The target was a YolD-like protein from Paenibacillaceae, or possibly one domain of it: MRVLQFLLNAPIRRRIRTLQAKLELLANRVEQLELTLEASGFPDIETREKLYMSMGKPLTVLVGDSVIQGTLFSILNESLELRDDSGQLVMIPLPRITAIRF

The starting binder was a 124-residue nanobody: QVQLQESGGGLVQAGESLRLSCAASGGFRILRQPGWFRQAPGKEREFVASIDLAVGIIYAMDFVKGRFTISRDNSKNTLYLQMNSLKPEDTAVYYCAAFIAPLNPPRSDEADYWGQGTQVTVSS

Structure prediction before any mutation:
Amino acid sequence: MRVLQFLLNAPIRRRIRTLQAKLELLANRVEQLELTLEASGFPDIETREKLYMSMGKPLTVLVGDSVIQGTLFSILNESLELRDDSGQLVMIPLPRITAIRF
Amino acid sequence: QVQLQESGGGLVQAGESLRLSCAASGGFRILRQPGWFRQAPGKEREFVASIDLAVGIIYAMDFVKGRFTISRDNSKNTLYLQMNSLKPEDTAVYYCAAFIAPLNPPRSDEADYWGQGTQVTVSS
Repeated sequence: MRVLQFLLNAPIRRRIRTLQAKLELLANRVEQLELTLEASGFPDIETREKLYMSMGKPLTVLVGDSVIQGTLFSILNESLELRDDSGQLVMIPLPRITAIRF
Repeated sequence: QVQLQESGGGLVQAGESLRLSCAASGGFRILRQPGWFRQAPGKEREFVASIDLAVGIIYAMDFVKGRFTISRDNSKNTLYLQMNSLKPEDTAVYYCAAFIAPLNPPRSDEADYWGQGTQVTVSS
């Protein structure tokens, strides 16, 4: 790279570094929000107790924009298993659950 | 267009394991719900398992409970079906399929993309 071309590219390189720093900051904030969401405790203690008392009973689980209905089949460390009306098993990640309706 | 390529099929003894792979050209970025179907001789194609890539929900038929596990790699370019404790009734051609929109339950007549299939034969 010639010296003149290096100097002419300096404003562009500064913009690239600024964007990289902003991208890195946003990635870190997304990661922290995800960790905070997991730690903020949904399902909370009361909901977890209701889940154990609801084994074999119907539930409605909201996951993002998806609504899943079924009978609570099992509770695992990181997921729920429901059996839906078609007889299929539906495994739902606990951290992805936004609400449960009993 | 997305093309799906299955691999990992073969002849095994009852009780053994196989892992099927499905590679997607261009990855699974435009696909919401990739999954597996199978077709035994003289039977209709039936759903086995799928994963909703947006929310991480796994759908599976009851007959595979505890034996088959669907998963994907970190790049999301390859879908796996780990098949343990295989039985002769698992003998079939296994197809990778993908849906752009989520379906519950997934039906074979609504898949947007299909692989060519890989034969799994389980002898007693």

The site lay on the target's strands and neighbouring helices. In the binder's CDR2, Val55 rested on target Val63, Ile57 on the hydrophobic patch of target Val63, Ile68 and Ile92, and Tyr59 on target Gln88 and Val90. Ile58 and framework Ala60 paired backbone to backbone with target Met91 and Leu89, while Arg32 and Asp62 formed salt bridges with target Asp65 and Arg83.

Residues belong to the binder unless labelled as the target's, and numbering is sequential, not by an antibody scheme. All structures and binding effects were computed, not measured. Each design was built on the best one so far, called the template.

The swaps p.Val55Trp and p.Pro106Asn likely made the binder far looser than the starting template. Val55 had also hydrogen-bonded through its backbone to target Arg96, whereas CDR3 Pro106 only grazed target Gln88. No reliable complex emerged, so crowding by tryptophan remained a conjecture.

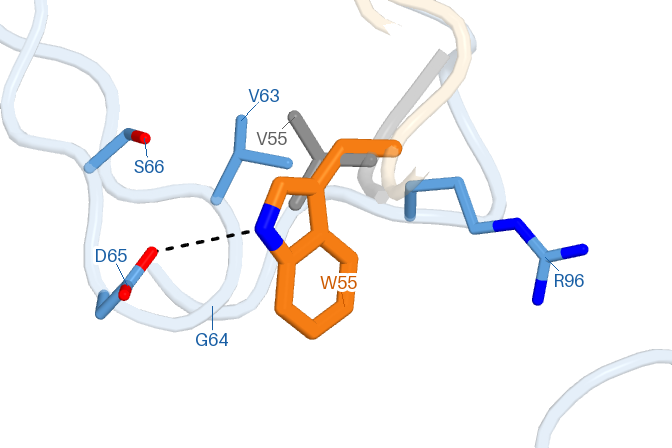
The swap p.Val55Trp near target Val63 and Arg96, with the old side chain gray, the new one orange and target residues blue. In every panel, a dashed line is a polar contact in that particular model; some don't hold up in repeat predictions, and the text doesn't count them.

Scoring of p.Ala54Arg with p.Ile57Val placed the design above the template in predicted binding. Ala54 had hardly reached target Arg96; arginine made a backbone hydrogen bond to it and a salt bridge with target Asp65. The smaller Val57 kept the hydrophobic patch covered, and Arg32 gained a hydrogen bond to target Ser66. Either charge pairing or an easier fit could have helped, and both swaps were carried forward.

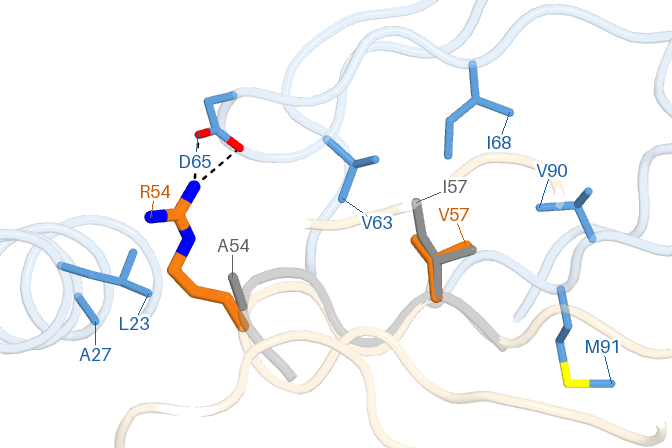
The swaps p.Ala54Arg and p.Ile57Val near target Val63, Asp65 and Ile68, with the old binder overlaid on the new pose.

According to the prediction, p.Ile58Ser with p.Pro106Asn made the binder much worse at holding the target. It could not be placed with confidence. Serine may have given up Ile58's nonpolar packing against target Met91, although losing the rigid proline could also have mattered.

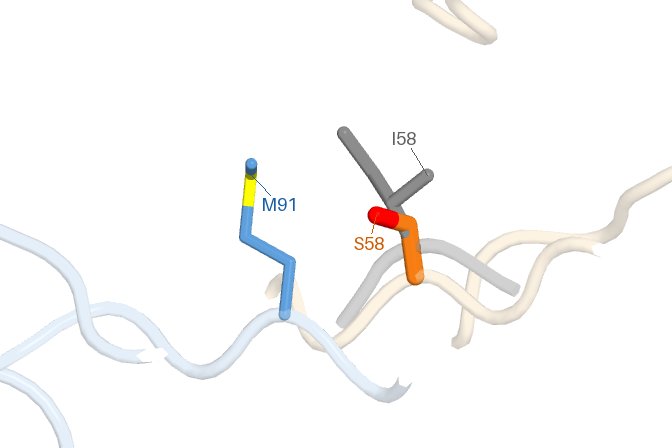
The swap p.Ile58Ser beside target Met91.

The computed effect of p.Val55Trp with p.Pro106Ser was a large drop in affinity. Again there was no dependable pose. Both Trp55 designs had fared badly, suggesting limited room near target Val63, but both had also lost Pro106.

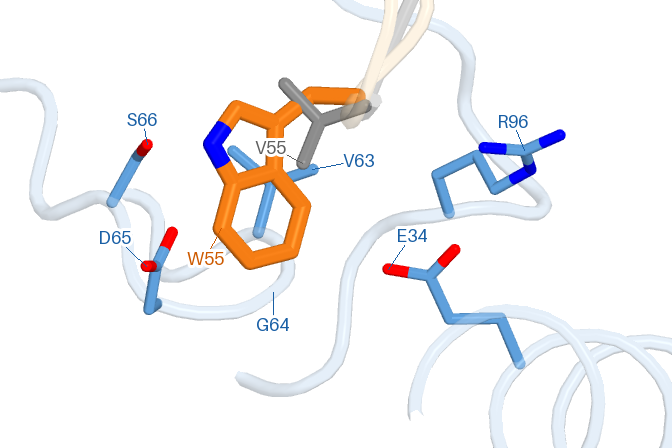
The swap p.Val55Trp near target Val63 and Arg96, overlaid on the earlier pose.

Together, p.Val57Ile, p.Ile58Pro and p.Tyr59Lys likely gave a far looser binder than the template. Its position on the target was unresolved. Proline lacks an amide hydrogen and may have broken the backbone pairing with target Met91, while lysine put a charge where a ring had covered target Val90.

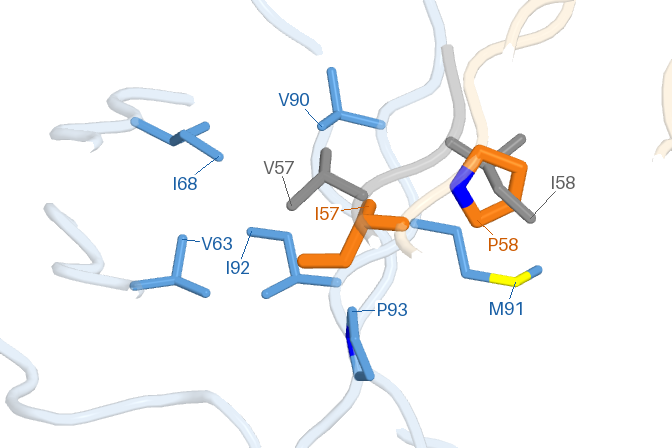
The swaps p.Val57Ile and p.Ile58Pro near target Ile68 and Met91, overlaid on the earlier pose.

Scoring put p.Ile58Leu with p.Tyr113Leu below the template in expected affinity. Leu58 retained the backbone bond and packing with target Met91, and CDR3 position 113 had no lasting target contact in either form. The contacts did not explain the decline.

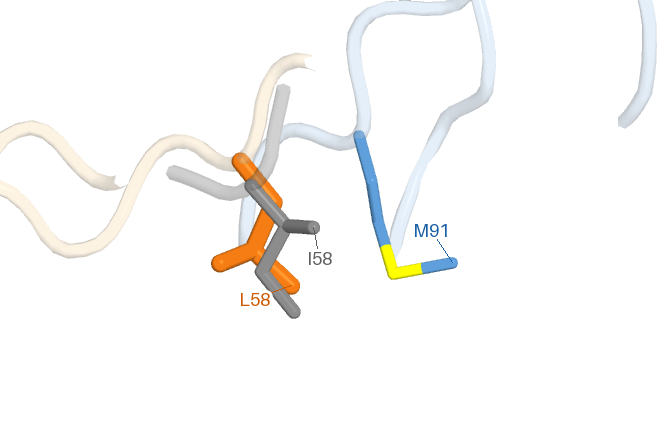
The swap p.Ile58Leu beside target Met91.

By the prediction, p.Arg32Trp with p.Tyr59Phe weakened the binder's hold. Phe59 still lay against target Val90, but CDR1 Trp32 lost arginine's links to target Asp65 and Ser66. That polar loss plausibly outweighed a new contact between Leu31 and target Leu23.

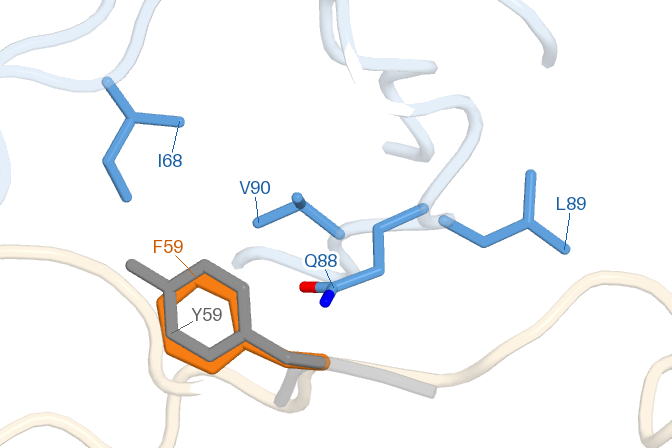
The swap p.Tyr59Phe near target Gln88 and Val90.

Combining p.Gly56Ala with p.Val57Ile lowered modelled affinity. Gly56 had only brushed target Met91, Pro93 and Arg96; alanine settled against target Pro93, and Ile57 covered the same patch as valine. Added bulk or lost glycine flexibility may have strained CDR2.

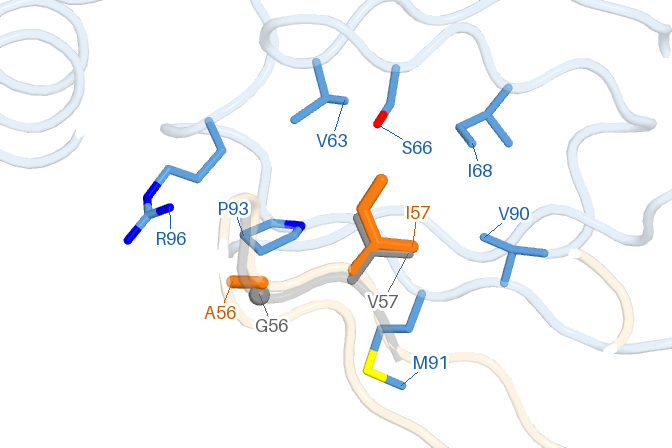
The swaps p.Gly56Ala and p.Val57Ile near target Val63, Ile68 and Pro93.

The pair p.Asp52Arg and p.Val55Ile likely left the binder much looser than the template. Arg52 hydrogen-bonded to target Ser66, which aspartate had scarcely touched, and Ile55 stayed on target Val63 and added a backbone bond to target Arg96. Arg72 also gained a salt bridge with target Glu31. However, Arg32 lost both target Asp65 and Ser66, perhaps displaced by the new positive charge.

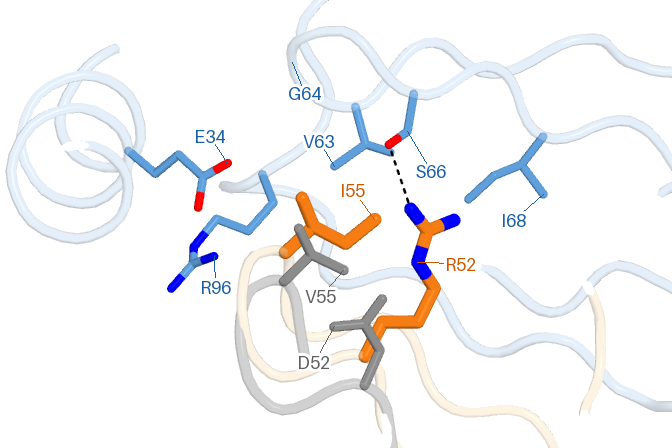
The swaps p.Asp52Arg and p.Val55Ile near target Val63, Ser66 and Arg96.

Scoring of p.Gly56Asp with p.Ile58Val placed predicted binding about level with the template, which was retained. Asp56 formed a salt bridge with target Arg96, but Arg54 lost its bonds to target Asp65 and Arg96. Val58 kept the backbone bond to target Met91 without the side-chain packing. Gains and losses appeared to cancel.

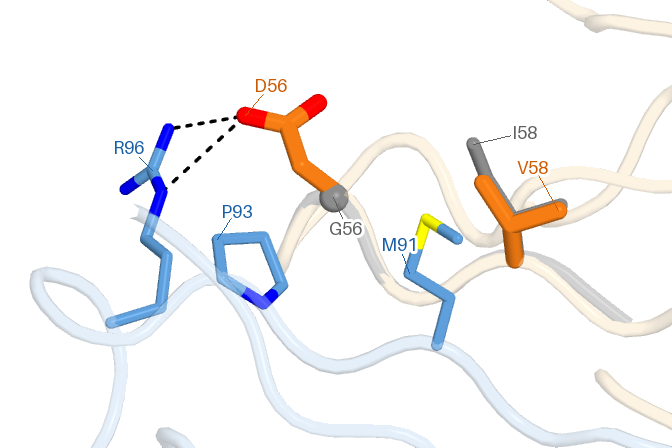
The swaps p.Gly56Asp and p.Ile58Val near target Met91 and Arg96.

According to the prediction, p.Ile58Trp with p.Ile100Leu made the binder worse at holding the target. Trp58 preserved both interactions with target Met91, CDR3 position 100 still made no steady contact, and Asn104 gained a hydrogen bond to target Gln88. Nothing in these contacts accounted for the result.

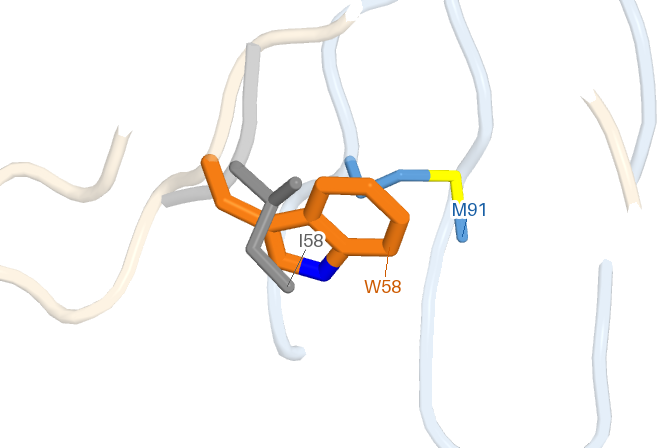
The swap p.Ile58Trp beside target Met91.

The effect of p.Gly56Leu with p.Ile58Leu was to lower computed affinity. Leu56 leaned on target Arg96, Leu58 held target Met91 as isoleucine had, and Asn104 again bonded to target Gln88. The cost may have been conformational, since glycine permits unusual turns and isoleucine favors extended strands.

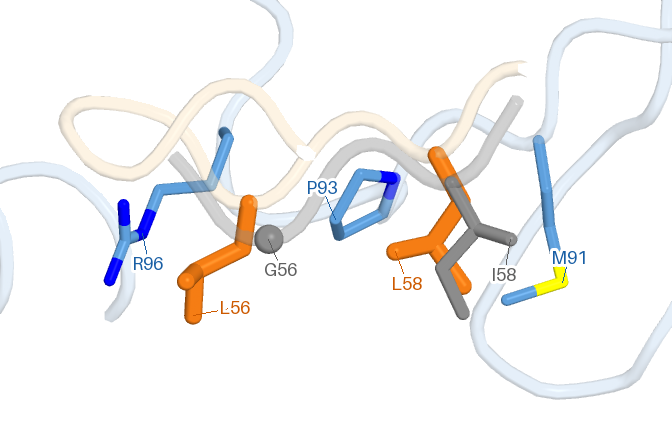
The swaps p.Gly56Leu and p.Ile58Leu near target Met91 and Arg96.

Introducing p.Arg54Ile, p.Gly56Tyr and p.Pro106Asp likely made a looser binder than the template. Ile54 kept the backbone bond to target Arg96 but, being uncharged, lost the salt bridge with target Asp65. Asp106 gave up proline's slight touch on target Gln88. New packing of Tyr56 against target Arg96 apparently did not compensate.

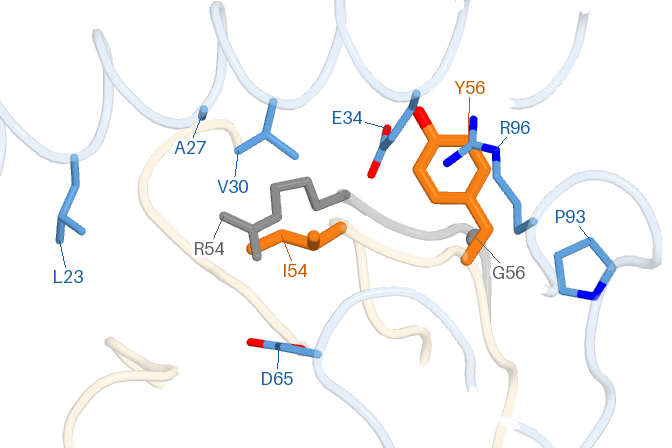
The swaps p.Arg54Ile and p.Gly56Tyr near target Asp65, Pro93 and Arg96.

Scoring placed p.Val55Ser with p.Pro105Arg above the template in predicted affinity. The small serine still touched target Val63. In CDR3, Pro105 had only skimmed target Ser86 and Gln88, whereas Arg105 lay against that serine, in a loop whose acidity probably suited a positive charge. Tyr59 gained packing, and Asn104 a backbone hydrogen bond, with target Gln88. Both swaps entered the template, their separate effects unknown.

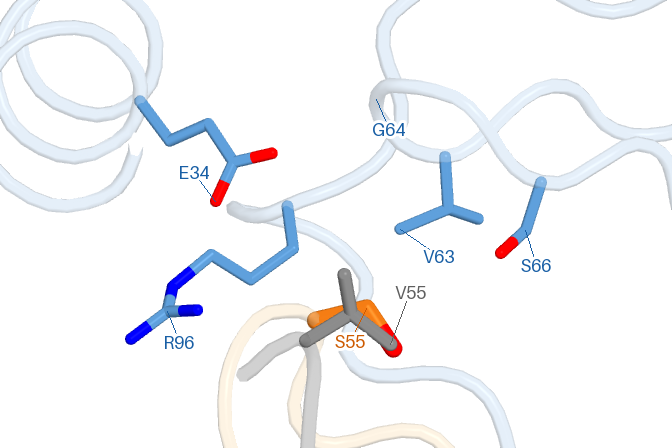
The swap p.Val55Ser near target Val63 and Ser66.

In the prediction, p.Ile30Leu, p.Pro34Met and p.Asp109Glu made the binder better at holding the target. In CDR1, Ile30 had rested on target Glu24; leucine met target Leu23 instead, a more natural partner for a nonpolar side chain. Asn104 gained a hydrogen bond to the backbone of target Val67. Positions 34 and 109 had no stable target contact before or after but could have acted indirectly. All three swaps were kept.

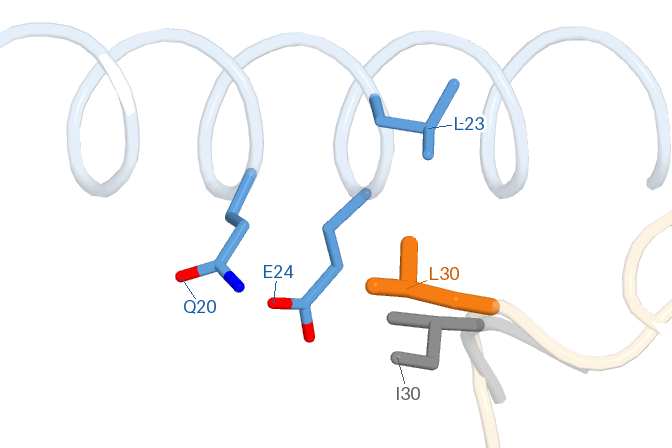
The swap p.Ile30Leu near target Leu23 and Glu24.

Pairing p.Leu30Phe with p.Val57Tyr sharply lowered expected affinity. No trustworthy pose was found. The aromatic rings may have been too large for the spaces that leucine had filled at target Leu23 and valine on the hydrophobic patch.

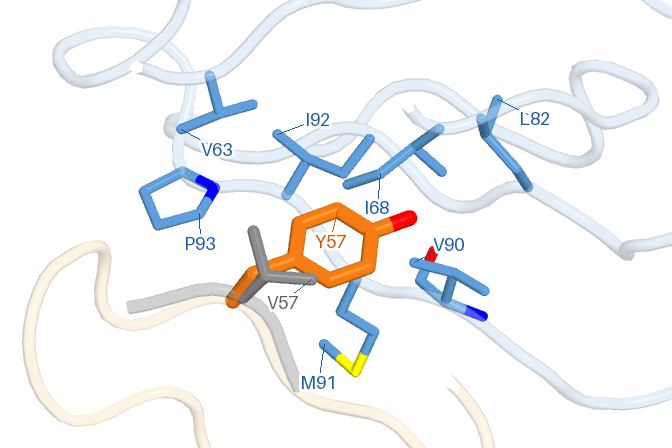
The swap p.Val57Tyr near target Val63, Ile68 and Ile92, overlaid on the earlier pose.

The swaps p.Arg29Ala, p.Leu30Gly and p.Phe99Asn likely loosened binding relative to the template. The shortened CDR1 residues lost the salt bridge and packing with target Glu24 and the contact with target Leu23, while position 99 remained without a steady partner. Arg54 also lost the packing it had by then acquired on target Val30 and Glu34, and Asn104 its bond to target Val67, suggesting a wider shift.

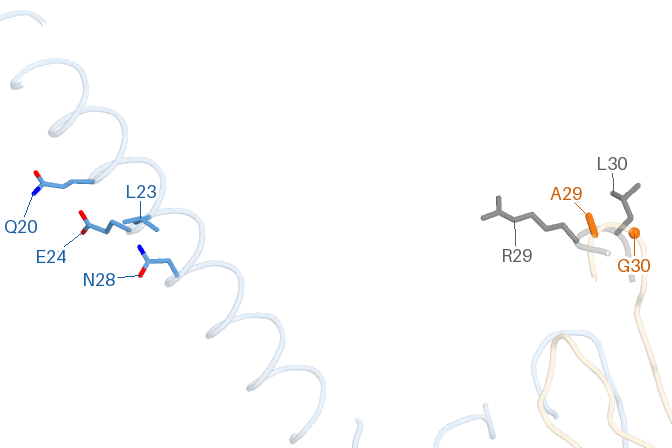
The swaps p.Arg29Ala and p.Leu30Gly near target Leu23 and Glu24.

The best design overall carried p.Ile30Leu, p.Pro34Met, p.Ala54Arg, p.Val55Ser, p.Ile57Val, p.Pro105Arg and p.Asp109Glu. It had a confidently modelled interface and was predicted to bind far better than the start.

Its sequence was: QVQLQESGGGLVQAGESLRLSCAASGGFRLLRQMGWFRQAPGKEREFVASIDLRSGVIYAMDFVKGRFTISRDNSKNTLYLQMNSLKPEDTAVYYCAAFIAPLNRPRSEEADYWGQGTQVTVSS

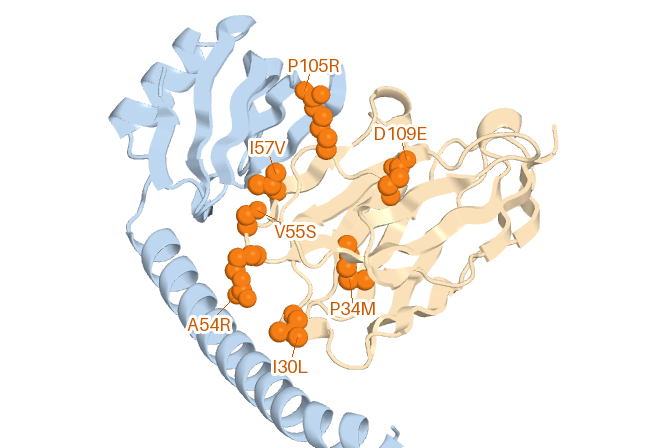
The final complex, with the target pale blue, the binder pale orange and side chains that differ from the start as orange spheres.

The predictions favored an interface centred on CDR2, with Ile58 and Ala60 paired to the backbone of target Met91 and Leu89, a compact aliphatic residue at 57 on the hydrophobic patch, and an aromatic ring at 59 over target Val90. Small residues at 55 and 56, leucine at 30 against target Leu23, and a hydrogen-bonding Asn104 at target Val67 and Gln88 accompanied that core.

Complementary charges surrounded it: Arg29 met target Glu24, Arg32 target Asp65, Asp62 target Arg83, Lys76 target Glu31, and Arg105 target Asp84 and Asp85. Arg54 ended by packing on the target helix, without its earlier salt bridge. Although no swap was tested alone, the predictions argued against large aromatics at 55 or 57, replacing Ile58, shortening the side chains at 29 and 30, and adding contacts at the expense of those made by Arg32.